Our target is a bacterial four helix bundle protein, with this sequence: MGKLESYRDLEVWKVSMQLAREVYQSTEGMPKHELYGLTSQIRRASVSIPANIAEGYGRNYRKEYIQFLGIANGSLKELETLLLLAHDLDYIDDITNLMSLCESAGRLLNRLRQSLQRSTGSN

We start from this 93-residue minibinder: DEALEEMLSHAEDAQDLYLVILLAAASGNTDIVRRAAKRAGLSPSALSVFLSEEFAEGMKRFLEGEEITDEFIRNFLDGIRAAREQDEAEAAQ

All structures and binding changes here are computed predictions, and none has been measured.

Were the binder to take on M59V, the predicted result would be a loss of binding. Met59, in the binder's fifth helix, rests against the target's Met17. With valine there, the complex cannot be placed with confidence, so we have no new contacts to inspect. A short, branched side chain may simply fail to reach as far as methionine does. The starting design remains the incumbent, our best so far.

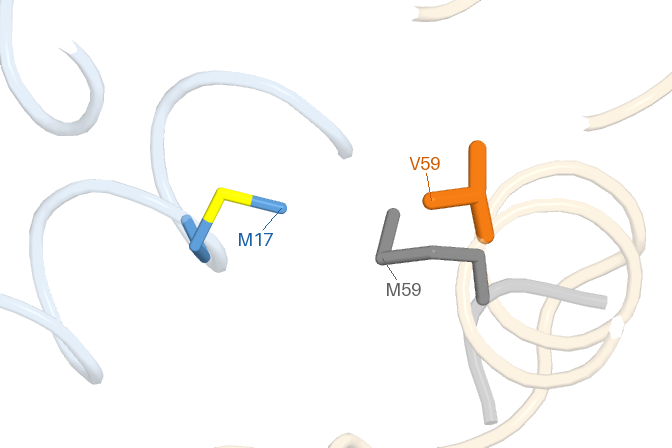
M59V beside the target's Met17, with the old side chain in gray, the new one in orange and the target in blue. Only one of the repeated predictions is pictured each time, with dashes for its possible hydrogen bonds; the text goes by what most predictions agree on, which may be fewer bonds.

When F62A/R84E is introduced, the modelled complex is far weaker. The binder's Phe62, in helix 5, lies across the target's Met17, Gln18 and Arg21, while its Arg84, in helix 6, forms a salt bridge with the target's Glu55. This mutant has no reliable pose either. It loses an aromatic ring and reverses a charge at once, so from this pair alone we cannot apportion the blame.

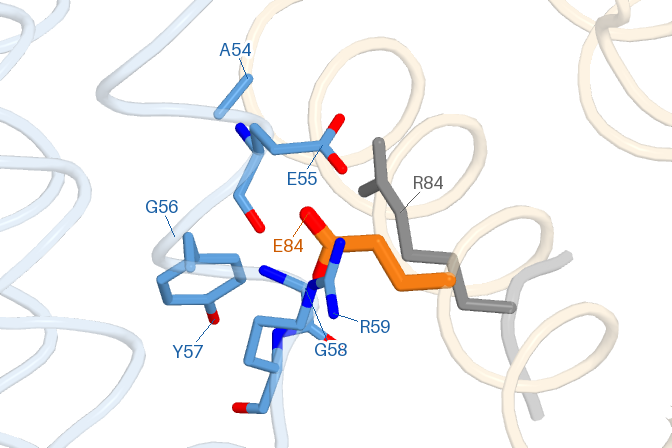
R84E, laid onto the earlier design's pose, beside target residues Ala54 through Arg59.

The predicted outcome of Q15A/I73A is a large gain in binding. In the binder's helix 2, Gln15 touches the target's Arg44 and Ser48, and alanine keeps the Ser48 contact. In helix 6, Ala73 meets the same target residues as isoleucine did: Leu10, Trp13 and Lys14. Smaller side chains may let the helices settle more comfortably, though neither mutation can take the credit alone. The gain comes even though the binder's Asp70 now sits near the like charge of the target's Glu11. Both mutations carry forward.

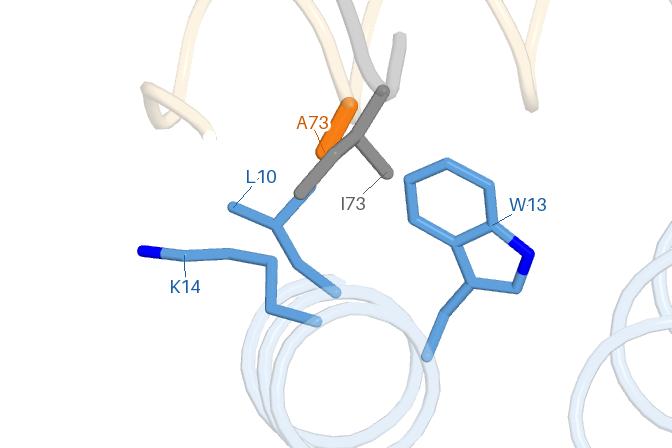
I73A with the target's Leu10, Trp13 and Lys14.

A3E is a computed gain for binding. Position 3 lies in the binder's first helix, and neither alanine nor glutamate makes a lasting contact with the target, so the contacts do not explain the result. This mutant becomes the incumbent.

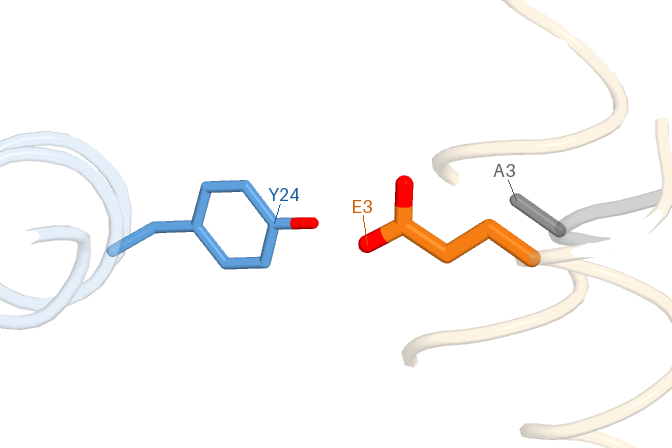
A3E, drawn with the target's Tyr24.

With A73W on the binder, predicted binding is sharply down against the incumbent. Ala73 sits against the target's Trp13 and Lys14, and tryptophan keeps both while also reaching Met17. But look at the neighbours: the binder's Phe62 loses the target's Gln18, and the binder's Ile68 loses the target's Trp13 and Lys14. The big ring seems to win its own contact by disturbing the packing around it. We keep alanine.

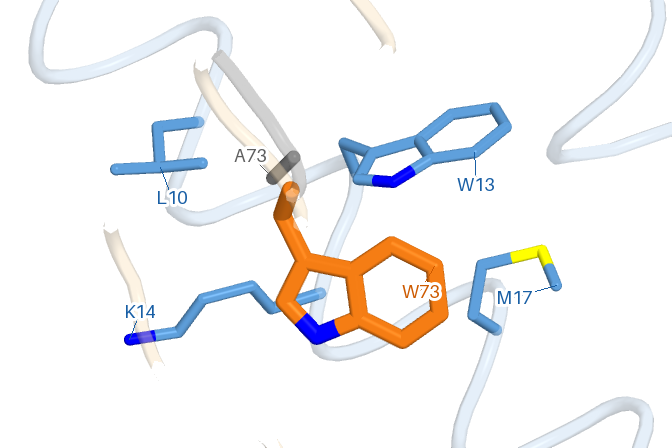
A73W among the target's Leu10, Trp13, Lys14 and Met17.

Were the binder to take on I68M, we would expect a large loss of binding. Ile68, in the loop before helix 6, nestles against the target's Trp13, Lys14 and Met17. Methionine touches the same residues, while elsewhere the binder's Glu6 stops leaning on the target's Tyr36. That hardly accounts for so large a drop. Perhaps the stiffer, branched isoleucine holds the loop in a way that flexible methionine cannot.

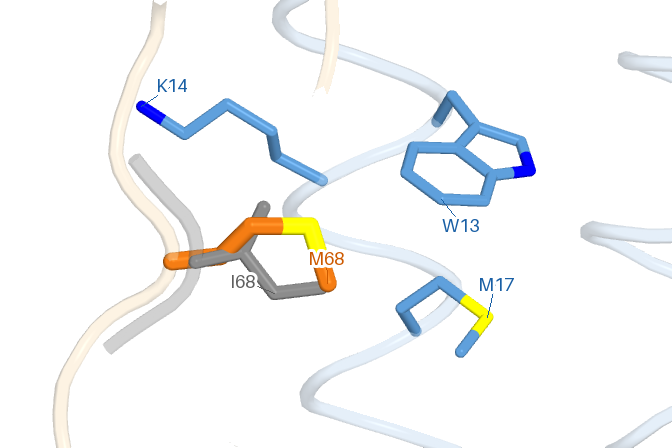
I68M against the target's Trp13, Lys14 and Met17.

When R81K is introduced, the complex is predicted to be weaker. Arg81, in the binder's helix 6, lies against the target's Tyr57 and donates a hydrogen bond to its backbone. Lysine touches the target's Tyr57 and Gly58 but makes no such bond. The charge is unchanged, which suggests that arginine's reach and hydrogen-bonding geometry are what count in this design.

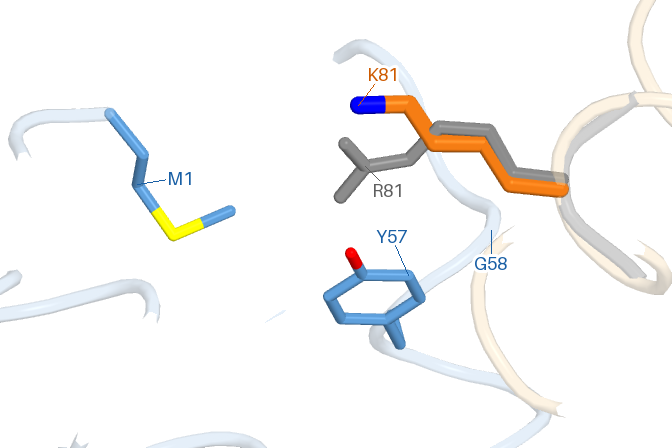
R81K near the target's Tyr57 and Gly58.

The computed outcome of A15G/D70G is a loss of binding. The binder's Ala15 contacts the target's Arg44 and Ser48 in the incumbent, and its Asp70, in helix 6, forms a salt bridge with the target's Lys14. Both glycines only graze the target. Any relief from removing an acid near the target's Glu11 appears to be outweighed. Glycine also tends to loosen helices, and either mutation could be responsible.

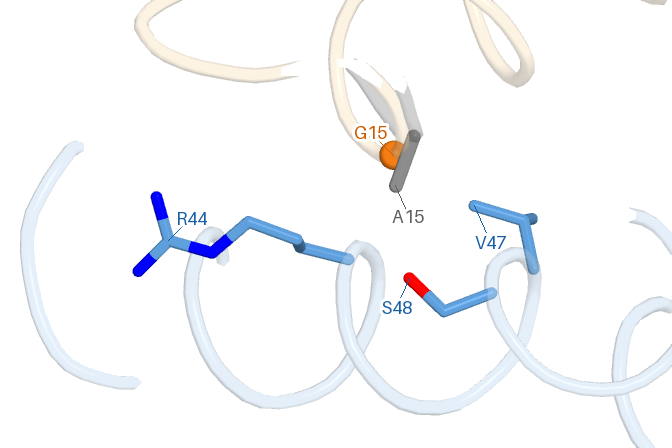
A15G with the target's Arg44, Val47 and Ser48.

Y18K is a predicted loss for binding. Tyr18, in the binder's helix 2, rests on the target's Ala51. Lysine hardly brushes the target's Val47 and Ala51, and the binder's Ala15 slips away from the target's Ser48. This patch is nonpolar, so it probably offers a charged side chain little in return for shedding water.

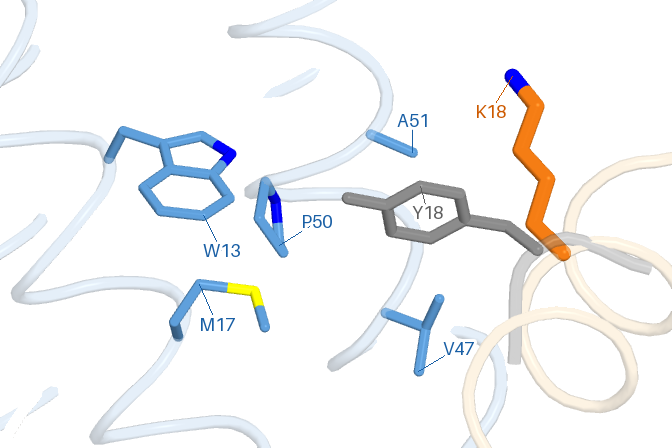
Y18K facing the target's Val47, Pro50 and Ala51.

With F76V on the binder, modelled binding is down against the incumbent. Phe76, in helix 6, meets the target's Trp13, and so does valine. The partner is the same, but a small aliphatic group presumably covers less of the indole than a phenyl ring does.

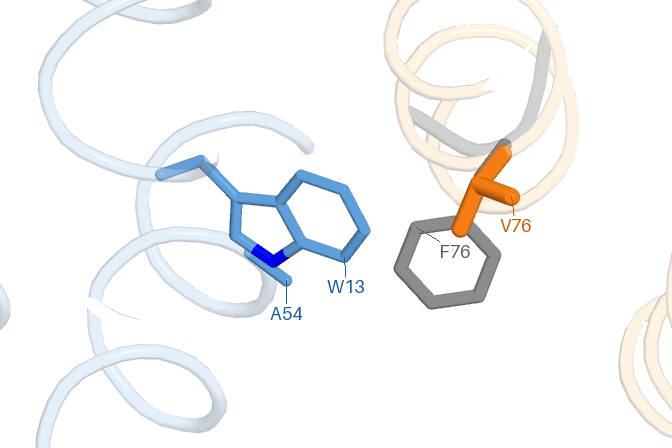
F76V beside the target's Trp13 and Ala54.

Were the binder to take on F62Y, the predicted result would be a large loss of binding. Tyrosine keeps phenylalanine's packing with the target's Met17 and Arg21, along with the backbone hydrogen bond to Arg21. It adds hydrogen bonds to the target's backbone at Met17 and Gln18, but gives up packing against Gln18. So new hydrogen bonds need not help: the hydroxyl may be costly to bury, or may push the ring out of its seat.

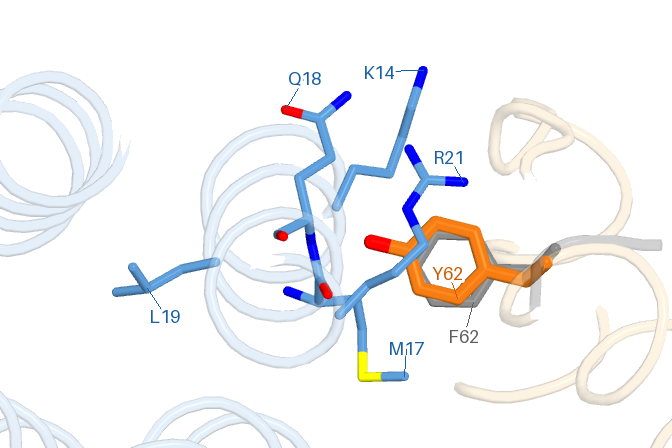
F62Y with the target's Met17, Gln18 and Arg21.

When F76Y/D78L is introduced, the computed complex is much weaker. Both positions lie in the binder's helix 6. Tyr76 still contacts the target's Trp13, whereas Leu78 loses aspartate's hydrogen bond to the target's Tyr57 and scarcely reaches that residue. The missing bond is one plausible cause and the added hydroxyl is another, and this mutant cannot separate them.

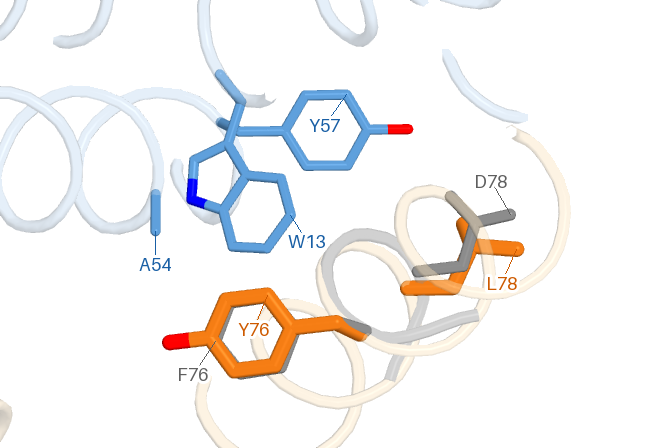
F76Y/D78L with the target's Trp13, Ala54 and Tyr57.

The expected outcome of F62S is a large loss of binding. Serine replaces the ring that spans the target's Met17, Gln18 and Arg21, and no dependable arrangement of the complex emerges. Taken with the tyrosine result, this suggests that the binder's position 62 needs both the bulk of phenylalanine and its nonpolar tip.

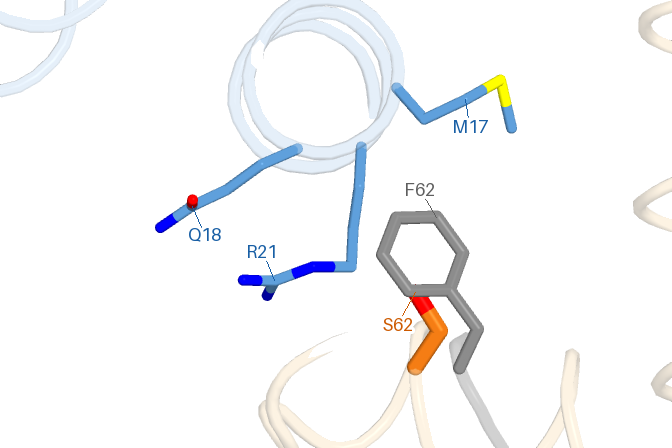
F62S beside the target's Met17, Gln18 and Arg21.

L63M is a predicted gain for binding. Leu63, next along the binder's helix 5, makes only glancing contact with the target's Arg21. Methionine settles against both Arg21 and Tyr24 of the target, and the binder's Leu19 picks up a contact with the target's Arg43. The longer, unbranched chain probably reaches a surface that leucine cannot. Met63 joins the incumbent.

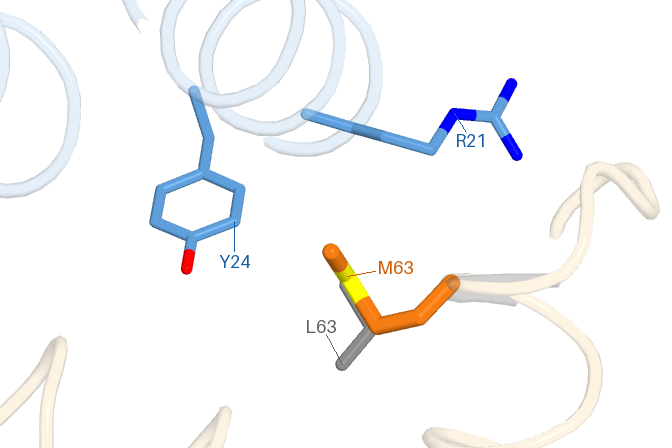
L63M with the target's Arg21 and Tyr24.

With Y18M/A46R on the binder, computed binding is up against the incumbent. In helix 2, Met18 trades tyrosine's contact with the target's Ala51 for one with Val47, and unlike lysine it matches that nonpolar patch. In helix 4, where Ala46 had no stable partner, arginine forms a salt bridge with the target's Glu55. Elsewhere, the binder's His10 gains a hydrogen bond to the target's Tyr36, and the binder's Met63 lets go of the target's Tyr24. Either mutation could supply the gain, and we carry both forward.

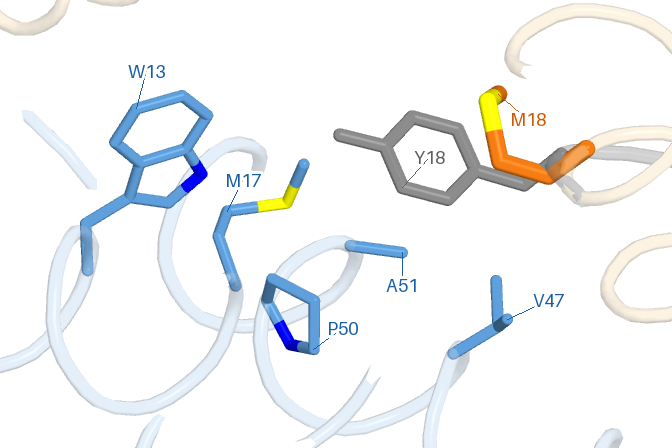
Y18M facing the target's Val47, Pro50 and Ala51.

Were the binder to take on R84W, we would expect no real change in binding. In the incumbent, Arg84 hydrogen-bonds to the target's backbone at Glu55 and Tyr57, but also lies against the like-charged Arg59. Tryptophan instead rests on the target's Gly58 and Arg59, while the binder's Arg81 gains hydrogen bonds to the target's Asn60 and Tyr57 backbone. Gains and losses appear to cancel, and the incumbent stands.

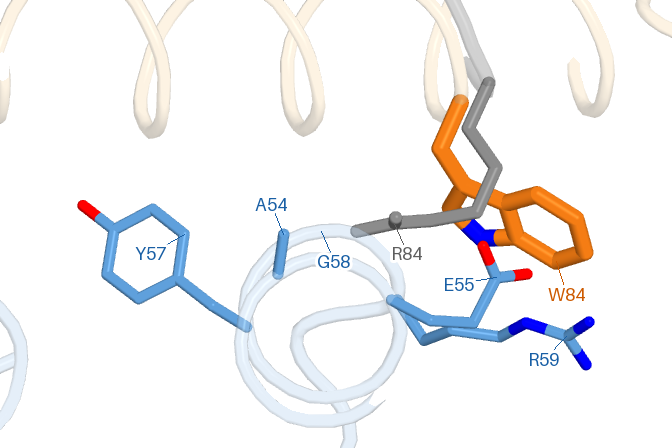
R84W near the target's Glu55, Tyr57, Gly58 and Arg59.

When R46A/M63E is introduced, the predicted complex is far weaker. The binder's position 46 loses its salt bridge to the target's Glu55, although the binder's Arg84 takes one up. Glu63 gives up methionine's packing against the target's Arg21 and, despite the opposite charges, forms no lasting pair with it. The binder's Leu22 gains the target's Met17, but its Asp13 and Ala15 lose interactions with the target's Arg44, and its Met18 leaves the target's Val47. The disturbance is broad, and we cannot assign it to one mutation.

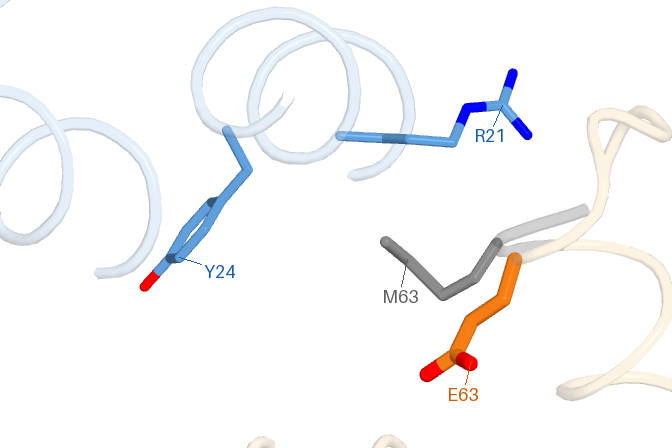
M63E with the target's Arg21 and Tyr24.

The modelled outcome of L19Y is a loss of binding. Leu19, in the binder's helix 2, fits among the target's Tyr24, Arg43 and Val47, and tyrosine drops the Arg43 contact. The binder also loses the salt bridge from Glu12 to the target's Arg44, the packing of Met63 against the target's Arg21, and the bond from Arg84 to the target's Glu55 backbone. The ring may be too large for this site, shifting the binder as a whole.

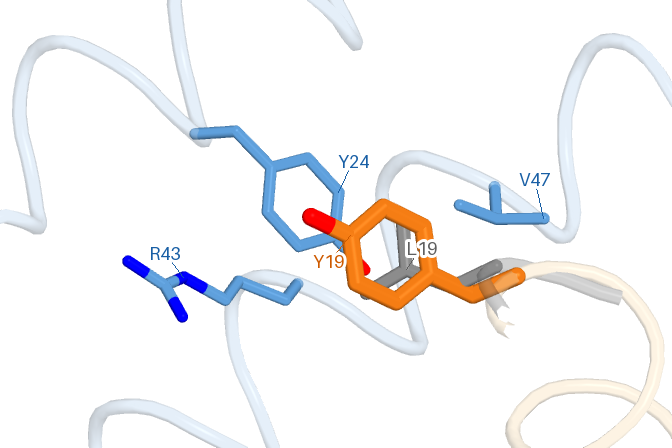
L19Y among the target's Tyr24, Arg43 and Val47.

R84E is predicted to be roughly binding-neutral. Glutamate gives up arginine's hydrogen bonds to the target's backbone and touches Gly58, with no like charge now facing the target's Arg59. Perhaps in compensation, the binder's Arg81 bonds to the target's Tyr57 backbone, and its Glu88 to the target's Asn60. This points to F62A as the likelier cause of the loss with F62A/R84E, though the background has since changed. The incumbent keeps Arg84.

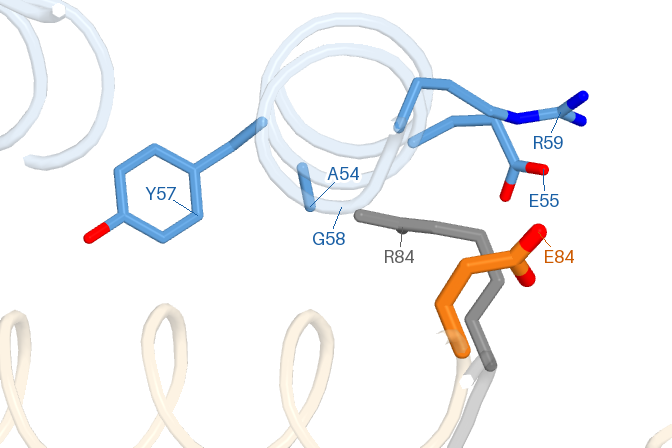
R84E near the target's Glu55, Tyr57, Gly58 and Arg59.

The best design overall, predicted to bind far better than the start, carries A3E/Q15A/Y18M/A46R/L63M/I73A: DEELEEMLSHAEDAADLMLVILLAAASGNTDIVRRAAKRAGLSPSRLSVFLSEEFAEGMKRFMEGEEITDEFARNFLDGIRAAREQDEAEAAQ

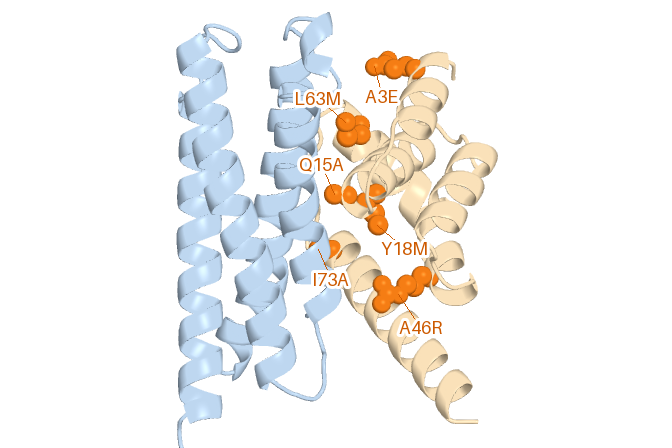
The whole final complex, with the target in pale blue, the binder in pale orange and the side chains that differ from the start as orange spheres.

So what does this target want from a binder? The predictions favor closely fitted nonpolar side chains along the target's Trp13, Met17 and Arg21: the binder's Met59, Phe62, Met63, Ile68 and Phe76. Around the target's Val47, they favor leucine at binder position 19 and an uncharged, largely nonpolar residue at 18. Alanines at binder positions 15 and 73 are favored as a pair, as are Met18 and Arg46, while Glu3 helps for no evident reason.

Around that core, the favored design offers acids to the target's Arg44 and Lys14, Arg46 to the target's Glu55, and Asp78 to the target's Tyr57. Binder position 81 does better with arginine than with lysine, whereas 84 accepts very different side chains.

The predictions argue against oversized rings at binder positions 19 and 73, against shrinking 59, 62 or 76, and against lysine at 18. They also warn us about swaps that look conservative: tyrosine at 62 and methionine at 68 keep most or all of their partners, yet each costs a great deal of predicted binding.